The starting design was a helical minibinder of 63 residues, set against a bifunctional DNA primase/polymerase from an unclassified Mesorhizobium (possibly just one domain of it).

Target sequence: MMNMLDGALLLATEHKFRVLPVKPPAWGGPSIGKVPLIKDWVRLATTNADQIEKWWSQWPDANIGIATGKESGIFVLDVDVATGGLESAQQLFRQSAWPKVPIVRTGSGGLHFYFGYDGSFPLRNSASELAPGLDVRCEGGYVVAPPSLHASGTRYEWTN

Starting binder sequence: MDESSRNSFLYMIKEILKEYGYDVDPKELSLEELKEIVKIIKKENPDKTKNDVGFKFLELIFL

The predicted pose of the binder on its target:
Amino acid sequence: MMNMLDGALLLATEHKFRVLPVKPPAWGGPSIGKVPLIKDWVRLATTNADQIEKWWSQWPDANIGIATGKESGIFVLDVDVATGGLESAQQLFRQSAWPKVPIVRTGSGGLHFYFGYDGSFPLRNSASELAPGLDVRCEGGYVVAPPSLHASGTRYEWTN
Amino acid sequence: MDESSRNSFLYMIKEILKEYGYDVDPKELSLEELKEIVKIIKKENPDKTKNDVGFKFLELIFL
């Protein structure tokens, strides 16, 4: 199993995603594993390895966030399977098969679909649900990424 | 991630527009032109666009 620092470095250097440290679930509280540890994270999320090493030296167990939007080159469809998100996503995909994109199974049993996004047209992080069980994470947002730990004790994992 | 090297954002827009009869490449159009197309689609298809997740994606971007 890759440790958190190695996971963050892989995302930043191999995939060029801007990463940020996120509160690990072991710290407690109802928002555990989903709160950024740094202020101004929209601006300060980074691909810089030296900064990433500093963050995970300070917080070795921090979860890994990816700032979504054109600077990371992605938007993410956040699919809550328990509330009908798969059906909603199928209406959006217009296909009988899932798109051939990276897919994460979240710690809660949902799915994140990673799509390329170049900023050609505006797409903000949705403040409301796009459809039942389906949200968009893009400009101004972030997602928790593997091998992060969910409060349930299940890890975020790449499925493909 | 290399298999998604095509801009899947633009591909999704293209496929939705095509379903509404606009077989166009969105990267070849301006934001203003696409806003007009989306407005026309909504005006001409009020019932279909009301319940279409794909059209809601276009609204999120252009309207």
């Amino acid at each position: 199993m890759m440790n958190m620092l190695d996971g963050a470095l892989l995302l930043a250097t191999e995939h060029k995603f801007r990463v940020l440290p996120v509160k690990p679930p072991a710290w407690g509280g109802p928002s555990i594993g989903k709160v950024p540890l740094i202020k101004d994270w929209v601006r300060l999320a980074t691909t810089n390895a030296d900064q990433i090493e500093k963050w995970w030296s300070q917080w070795p167990d921090a979860n890994i966030g990816i700032a979504t939007g054109k600077e990371s080159g992605i938007f993410v469809l956040d699919v809550d399977v328990a509330t009908g998100g798969l059906e909603s996503a199928q209406q959006l995909f217009r296909q009988s098969a899932w798109p051939k994109v990276p897919i994460v199974r979240t710690g809660s049993g949902g799915l994140h679909f990673y799509f390329g996004y170049d900023g050609s047209f505006p797409l903000r992080n949705s403040a409301s649900e796009l459809a039942p069980g389906l949200d968009v994470r893009c400009e101004g947002g972030y997602v928790v990424a593997p091998p992060s730990l969910h409060a349930s004790g299940t890890r975020y994992e790449w499925t493909n | 991630m290399d298999e998604s090297s095509r801009n899947s954002f633009l591909y999704m827009i293209k496929e939705i527009l095509k379903e509404y009869g606009y077989d166009v490449d969105p990267k070849e159009l301006s934001l203003e032109e696409l806003k007009e197309i989306v407005k026309i689609i909504k005006k001409e298809n009020p019932d279909k666009t009301k319940n279409d997740v794909g059209f809601k994606f276009l609204e999120l971007i252009f309207l």

Every structure and binding outcome here was computed rather than measured.

The binder sat mainly on its first and fourth helices. Its Phe9, Met12 and Phe57 covered a hydrophobic patch that included target Phe75, Leu92, Phe115 and Leu123, while its Phe9, Leu10, Leu31, Leu34, Ile61 and Phe62 surrounded Phe121 on a target loop. Binder Ser8 and Phe9 hydrogen-bonded to the backbone of target Gly116, and binder Glu19 and Asp52 formed salt bridges with target Arg94.

## Design 1

The binder edits were Met12 to Arg, Glu19 to Lys and Phe57 to Met. Met12 and Phe57 had shared target Phe75 and Leu92, and Glu19 had paired with target Arg94. Under these edits, the predicted interface became far weaker than the starting one. No reliable pose emerged. Charge in the hydrophobic patch, repulsion from target Arg94 and the lost ring could each have contributed.

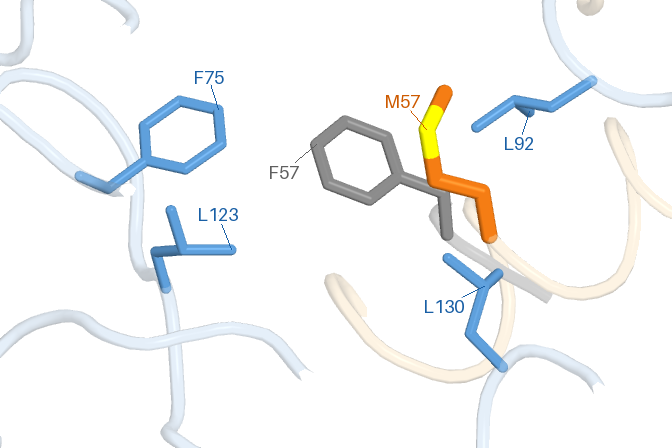
Phe57 to Met near target Phe75, Leu92, Leu123 and Leu130, with the old side chain gray, the new one orange and target residues blue. Only one of the repeated predictions is pictured each time, with dashes for its possible hydrogen bonds; the description keeps to bonds found in a majority of the models.

## Design 2

Ser4 to Phe and Gly54 to Phe enlarged residues that had grazed the target, the first at Lys100 and the second around Leu92. Owing to the pair, the modelled complex weakened greatly. Phe54 reached target Leu92 and Phe4 found no stable partner, while binder Phe9 lost target Tyr117 and Leu123. The added bulk may have unsettled the existing fit.

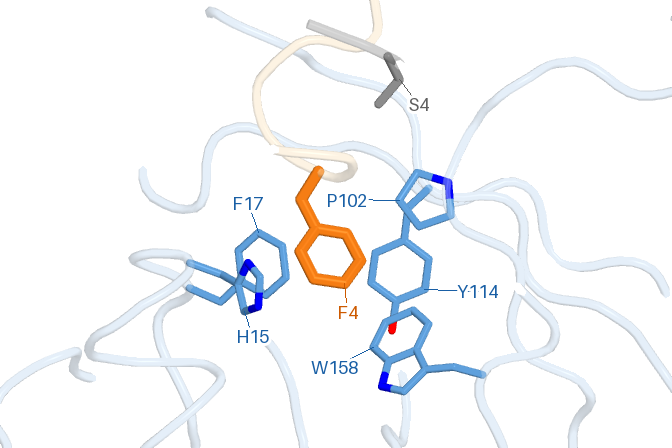
Ser4 to Phe near target Phe17, Pro102 and Tyr114, with the old binder laid onto the new pose.

## Design 3

Leu10 to Val and Met12 to Asp altered the first helix, where Leu10 had rested on target Phe121 and Met12 on target Phe75, Leu92 and Phe115. The computed verdict was strongly destabilizing for binding. The binder could not be placed with confidence. Burying a carboxylate costs it its surrounding water, which made Asp12 the likelier cause, though it was not tested alone.

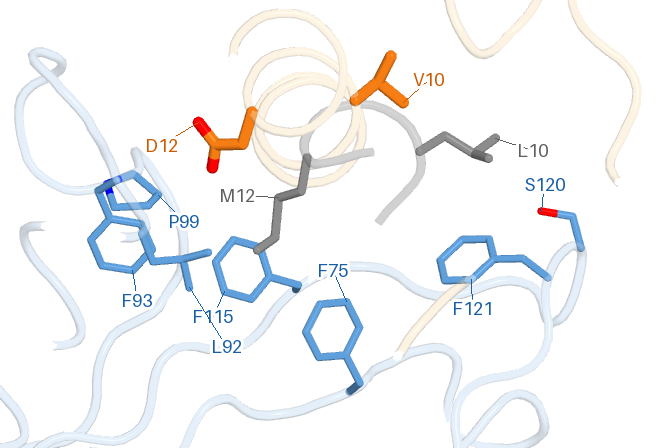
Met12 to Asp and Leu10 to Val, with target Phe75, Leu92, Phe115 and Phe121.

## Design 4

This design combined Tyr11 to Phe, Asp52 to Glu and Phe62 to Leu. On the target, the old residues had respectively brushed Gln95, paired with Arg94 and pressed against Phe121. Predicted binding trailed that of the current lead by a wide margin. There was no dependable pose to explain this, although losing an aromatic partner for target Phe121 may have mattered.

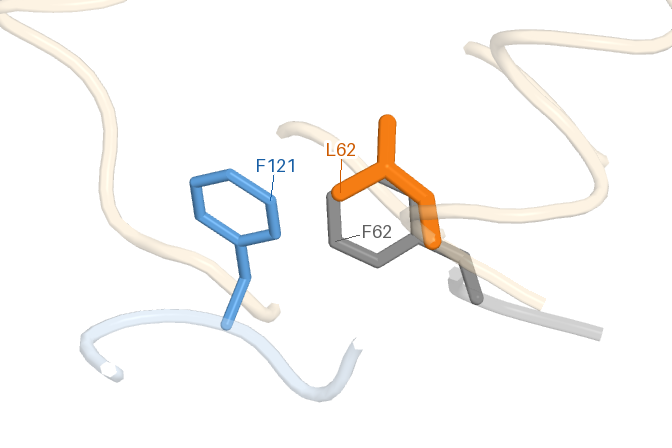
Phe62 to Leu beside target Phe121.

## Design 5

Ile13 to Leu and Ile61 to Glu changed two neighbours of target Phe121, which Ile13 had touched lightly and Ile61 firmly. Predicted affinity showed a steep decline from the current lead. Glu61 lay against target Leu123, Leu13 made no lasting contact, and binder Phe9 and Leu10 both lost target Phe121. A charge probably suited this nonpolar cluster poorly.

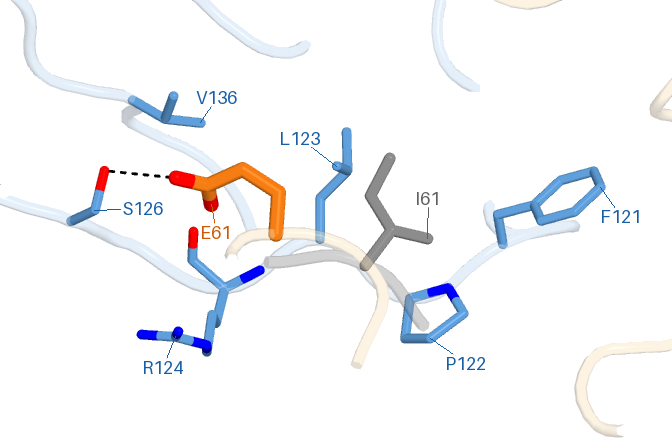
Ile61 to Glu, with target Phe121, Pro122, Leu123 and Arg124.

## Design 6

Met12 to Ile and Phe57 to Leu replaced the two residues that shared target Phe75 and Leu92. It seemed from the prediction that this variant bound less strongly than the current lead. Ile12 kept target Phe75 and Phe115 but lost Leu92, and Leu57 only skimmed the target. Both replacements were hydrophobic, suggesting that reach and shape also counted.

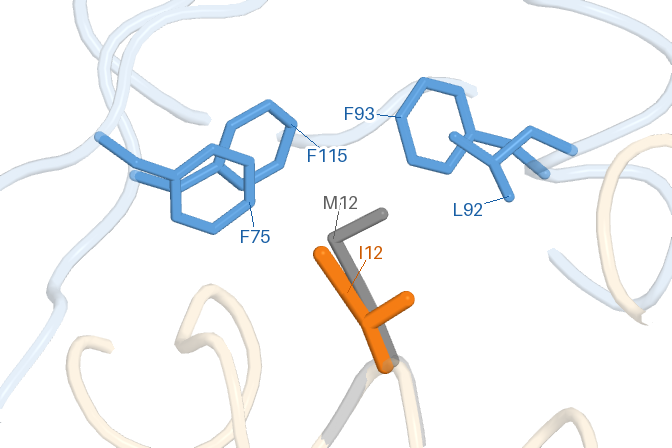
Met12 to Ile among target Phe75, Leu92, Phe93 and Phe115.

## Design 7

The edits were Phe9 to Arg and Glu19 to Leu. Phe9 had nestled among target Phe75, Tyr117, Phe121 and Leu123, and Glu19 had bridged to target Arg94. Under these edits, the modelled interface became much weaker. No trustworthy pose remained, plausibly because arginine brought a charge into a largely nonpolar pocket.

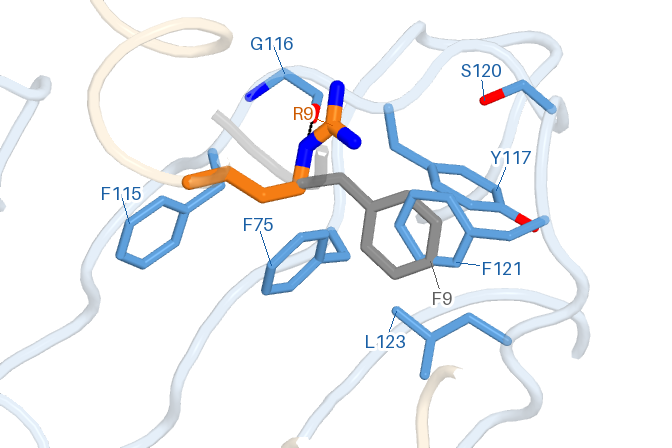
Phe9 to Arg, with target Phe75, Tyr117, Phe121 and Leu123.

## Design 8

Phe9 to Val shrank the residue in that same pocket, and Leu60 to Ile reshaped one that had touched target Leu123 and Val136. Owing to these edits, the predicted complex weakened. Val9 retained only target Phe75 and lost the backbone bond to target Gly116, while Ile60 moved to target Glu129 and Leu130. Valine was probably too short to span the pocket.

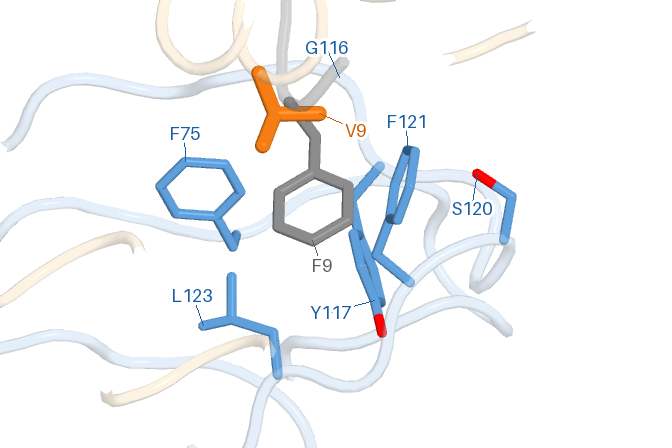
Phe9 to Val, with target Phe75, Gly116, Tyr117 and Phe121.

## Design 9

Tyr11 to Phe and Phe62 to Leu returned, now with Met12 to Phe. Tyr11 had grazed target Gln95, Phe62 had met target Phe121, and Met12 had covered the patch around target Phe75. The computed verdict was severely destabilizing for binding. The binder's placement was uncertain. A rigid ring may not have fitted where methionine did, but the two edits shared with design 4 were also suspects.

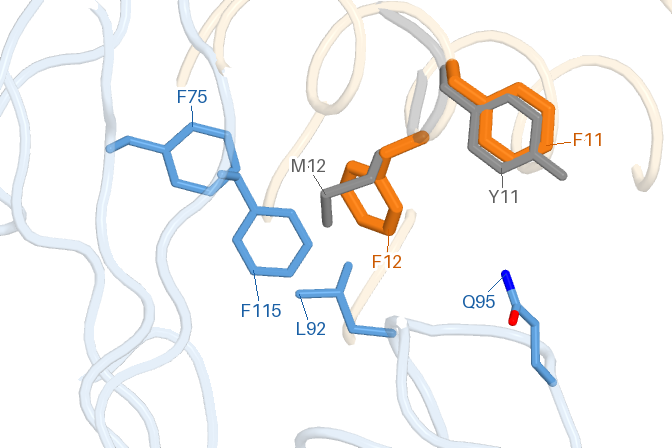
Met12 to Phe and Tyr11 to Phe, laid onto the earlier pose, with target Phe75, Leu92, Gln95 and Phe115.

## Design 10

This design made the edits Phe9 to His, Phe57 to Gln and Ile61 to Val. Both phenylalanines had contacted target Phe75 and Leu123, and Ile61 had contacted target Phe121. Predicted binding fell behind that of the current lead. His9 preserved the old ring's contacts, but Gln57 held only target Leu92 and Val61 scarcely reached target Phe121. Thinner packing and greater polarity were the likely costs.

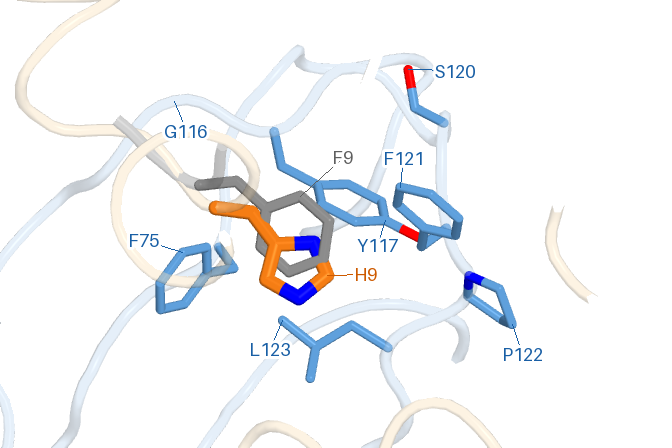
Phe9 to His among target Phe75, Tyr117, Phe121 and Leu123.

## Design 11

Phe9 to Gln, Leu34 to Tyr and Phe62 to Pro all changed residues that had enclosed target Phe121. Expected affinity dropped far below that of the current lead. The binder shifted, leaving Gln9 on target Phe115, Pro62 still on target Phe121 and Tyr34 without a regular partner. Removing two rings and putting proline in a helix may have distorted the enclosure.

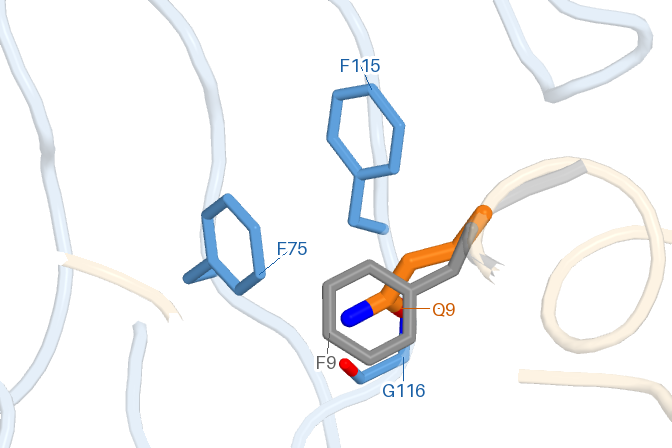
Phe9 to Gln near target Phe75, Phe115 and Gly116, with the old binder laid onto the new pose.

## Design 12

The edits were Ser4 to Asn, Ser8 to Arg and Phe62 to Leu. Ser4 had brushed target Lys100, Ser8 had sat against target Phe115 and Gly116, and Phe62 against target Phe121. In the model, the variant seemed to bind far less strongly than the current lead. Arg8 turned to target Val101, while Asn4 and Leu62 held nothing consistently. Arginine may have been too large for its site, and leucine a poor substitute for the ring.

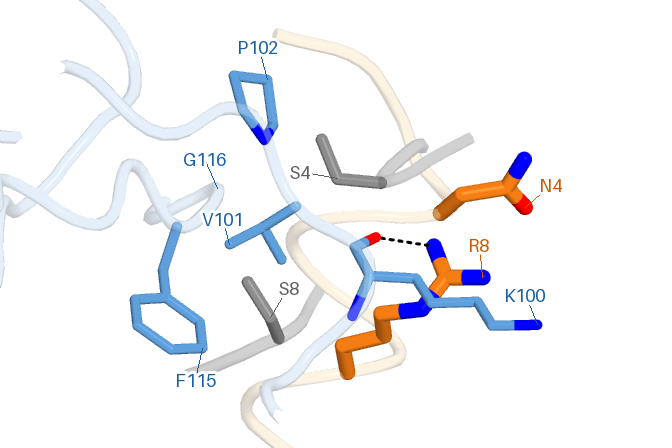
Ser8 to Arg and Ser4 to Asn, with target Lys100, Val101, Phe115 and Gly116.

## Design 13

Asn51 to His and Asp52 to Glu changed a residue that had grazed target Gln91 and a loop residue paired with target Arg94. Under these edits, the predicted interface became neither clearly stronger nor weaker. His51 still grazed target Gln91, and Glu52 lost the salt bridge, which suggested that this bridge contributed little.

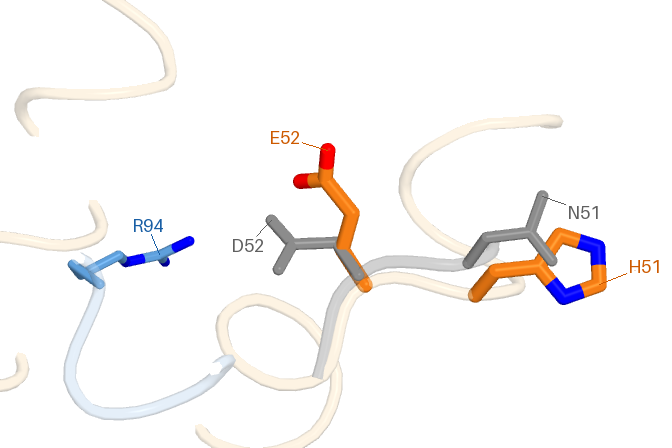
Asp52 to Glu and Asn51 to His near target Arg94.

## Design 14

Asn7 to Asp, Phe9 to Arg and Leu31 to Ser came together. Asn7 had lightly touched target Gly116, and the other two had leaned on target Phe121. Owing to these edits, the computed complex weakened sharply. As in design 7, which also carried Arg9, no convincing pose appeared, again hinting that the pocket disfavored charge.

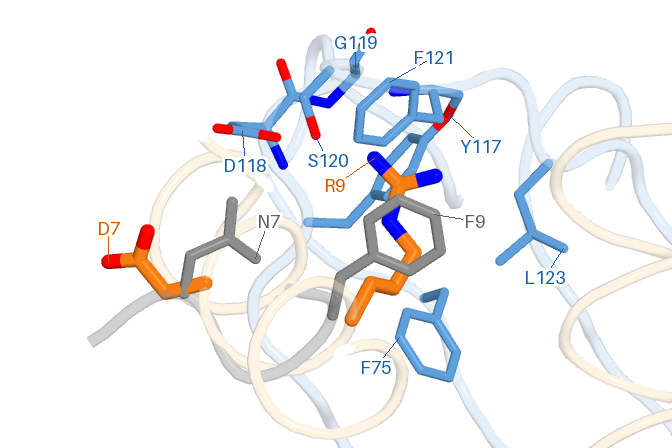
Phe9 to Arg and Asn7 to Asp, laid onto the earlier pose, with target Phe75, Tyr117, Asp118 and Phe121.

## Design 15

Glu19 to Asn, Leu29 to Ser and Asp52 to Ser replaced both partners of target Arg94 and a loop leucine that had skimmed target Phe121. The computed verdict was stabilizing for binding, and all three edits were carried forward in a new lead. Neither Asn19 nor Ser52 kept a stable contact, and Ser29 still only skimmed target Phe121. The contacts did not explain the gain, but the salt bridges appeared dispensable.

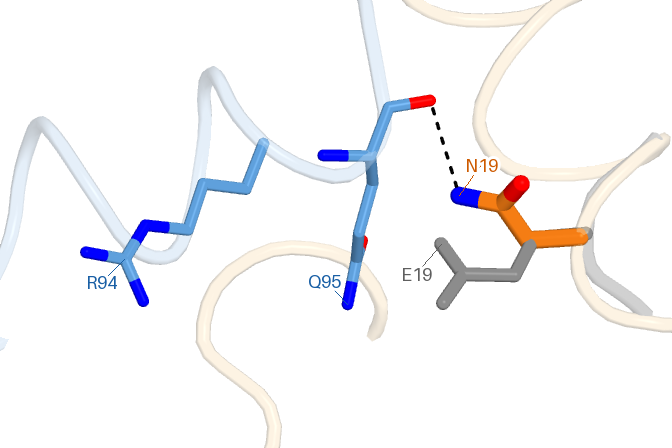
Glu19 to Asn near target Arg94 and Gln95.

## Design 16

The edits were Arg6 to Val, Leu34 to Phe and Leu60 to Ile. In the current lead, Arg6 had brushed target Asp118, Leu34 had met target Phe121, and Leu60 had met target Leu130. Predicted binding lagged far behind that lead's. Phe34 and Ile60 kept those partners, and Val6 grazed target Gly116 and Tyr117, so the contacts left the large loss unexplained.

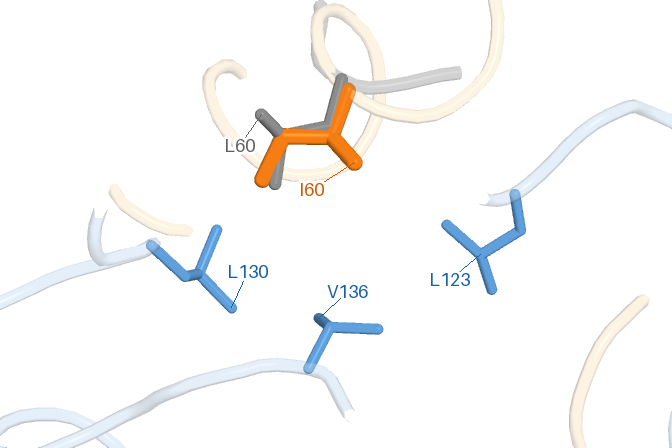
Leu60 to Ile, with target Leu123, Leu130 and Val136.

## Design 17

Leu31 to Val and Phe57 to Leu trimmed one residue lying on target Phe121 and another spanning target Phe75 and Leu92. Predicted affinity declined from that of the current lead. Val31 kept its partner, but Leu57 lost target Phe75, and binder Phe9 lost target Tyr117, Phe121 and the bond to Gly116. As in design 6, leucine seemed too small to replace the ring.

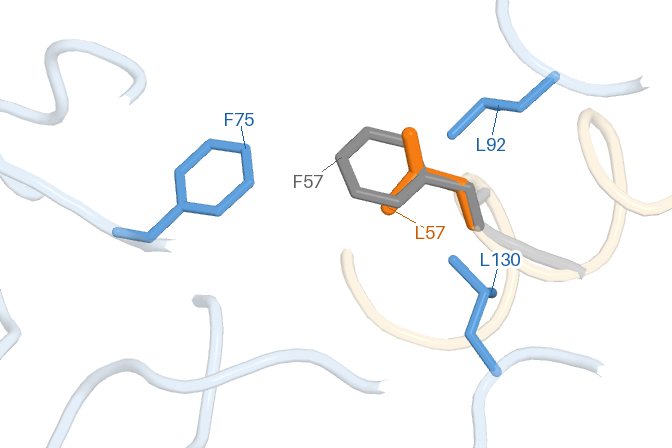
Phe57 to Leu, with target Phe75, Leu92 and Leu130.

## Design 18

Ser8 to Ala removed a hydroxyl beside target Phe115, and Ser52 to Asp restored the starting residue at a position now without a stable contact. It seemed from the prediction that this variant bound more strongly than the current lead, and both edits were kept.

Ala8 stayed on target Phe115, and Asp52 did not regain its salt bridge. Binder Met1 and Arg6 gained target Gly116 and binder Ser5 gained target Phe115, although some contacts went, including binder Phe9's backbone bond. Alanine favors helices and nonpolar neighbours, so it may have helped reseat the first helix, but neither edit was tested alone.

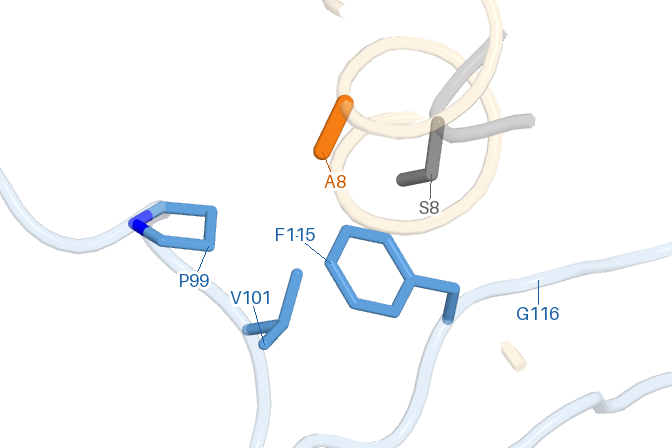
Ser8 to Ala, with target Pro99, Val101, Phe115 and Gly116.

## Design 19

This design combined Asn19 to Glu, Leu31 to Ala and Phe57 to Leu. In the current lead, Asn19 had rested on target Arg94, Leu31 on target Pro122, and Phe57 on target Phe75, Leu92, Leu130 and Val136. Under these edits, the predicted interface became far weaker. No pose was reliable, and shrinking two hydrophobic residues at once was a plausible cause.

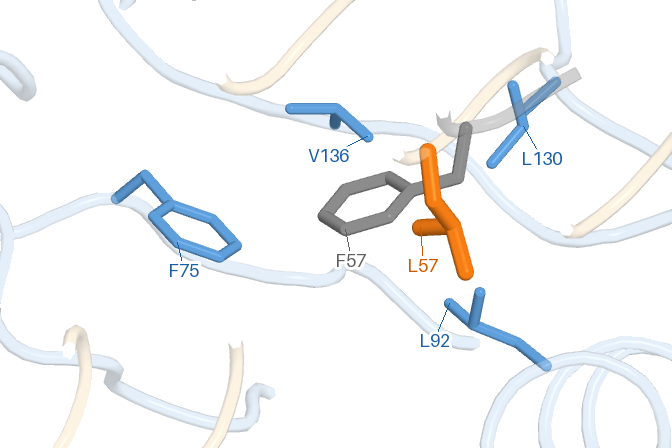
Phe57 to Leu, laid onto the earlier pose, with target Phe75, Leu92, Leu130 and Val136.

## The resulting binder

Design 18 was the best overall, with a confidently modelled interface and predicted binding far better than at the start. Its net edits were Ser8 to Ala, Glu19 to Asn and Leu29 to Ser.

Final binder sequence: MDESSRNAFLYMIKEILKNYGYDVDPKESSLEELKEIVKIIKKENPDKTKNDVGFKFLELIFL

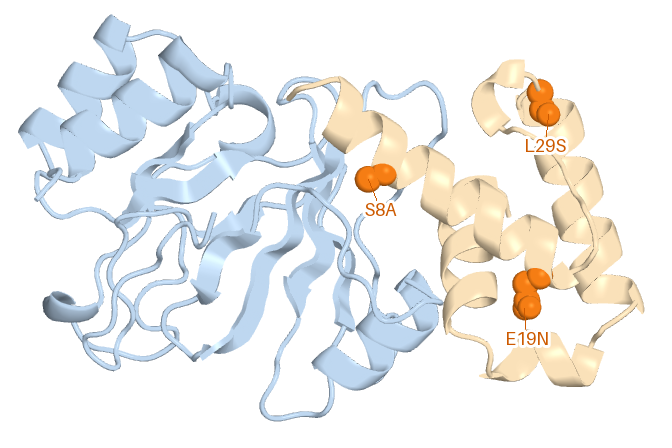
The whole final complex, with the target pale blue, the binder pale orange and side chains that differ from the start as orange spheres.

## What the target favored

Edits always came in groups, so preferences at single positions are inferences. The predictions favored a hydrophobic centre on the binder: phenylalanine at 9 among target Phe75, Phe115, Tyr117 and Phe121, flexible methionine at 12 against target Leu92, Phe93 and Phe115, and phenylalanine at 57 across target Phe75, Leu92, Leu130 and Val136. They also favored keeping binder Leu10, Ile13, Leu34, Ile61 and Phe62 around target Phe121, and binder Leu60 beside target Leu123.

Around this centre, the best model had a small alanine at binder position 8, a neutral asparagine at 19, and binder Arg6 in a salt bridge with target Asp118. Salt bridges to target Arg94 appeared unnecessary. The predictions disfavored binders carrying charge at 9, 12 or 61, bulk at 8 or at 4 and 54 together, isoleucine at 60, or smaller replacements for the rings at 9, 57 and 62.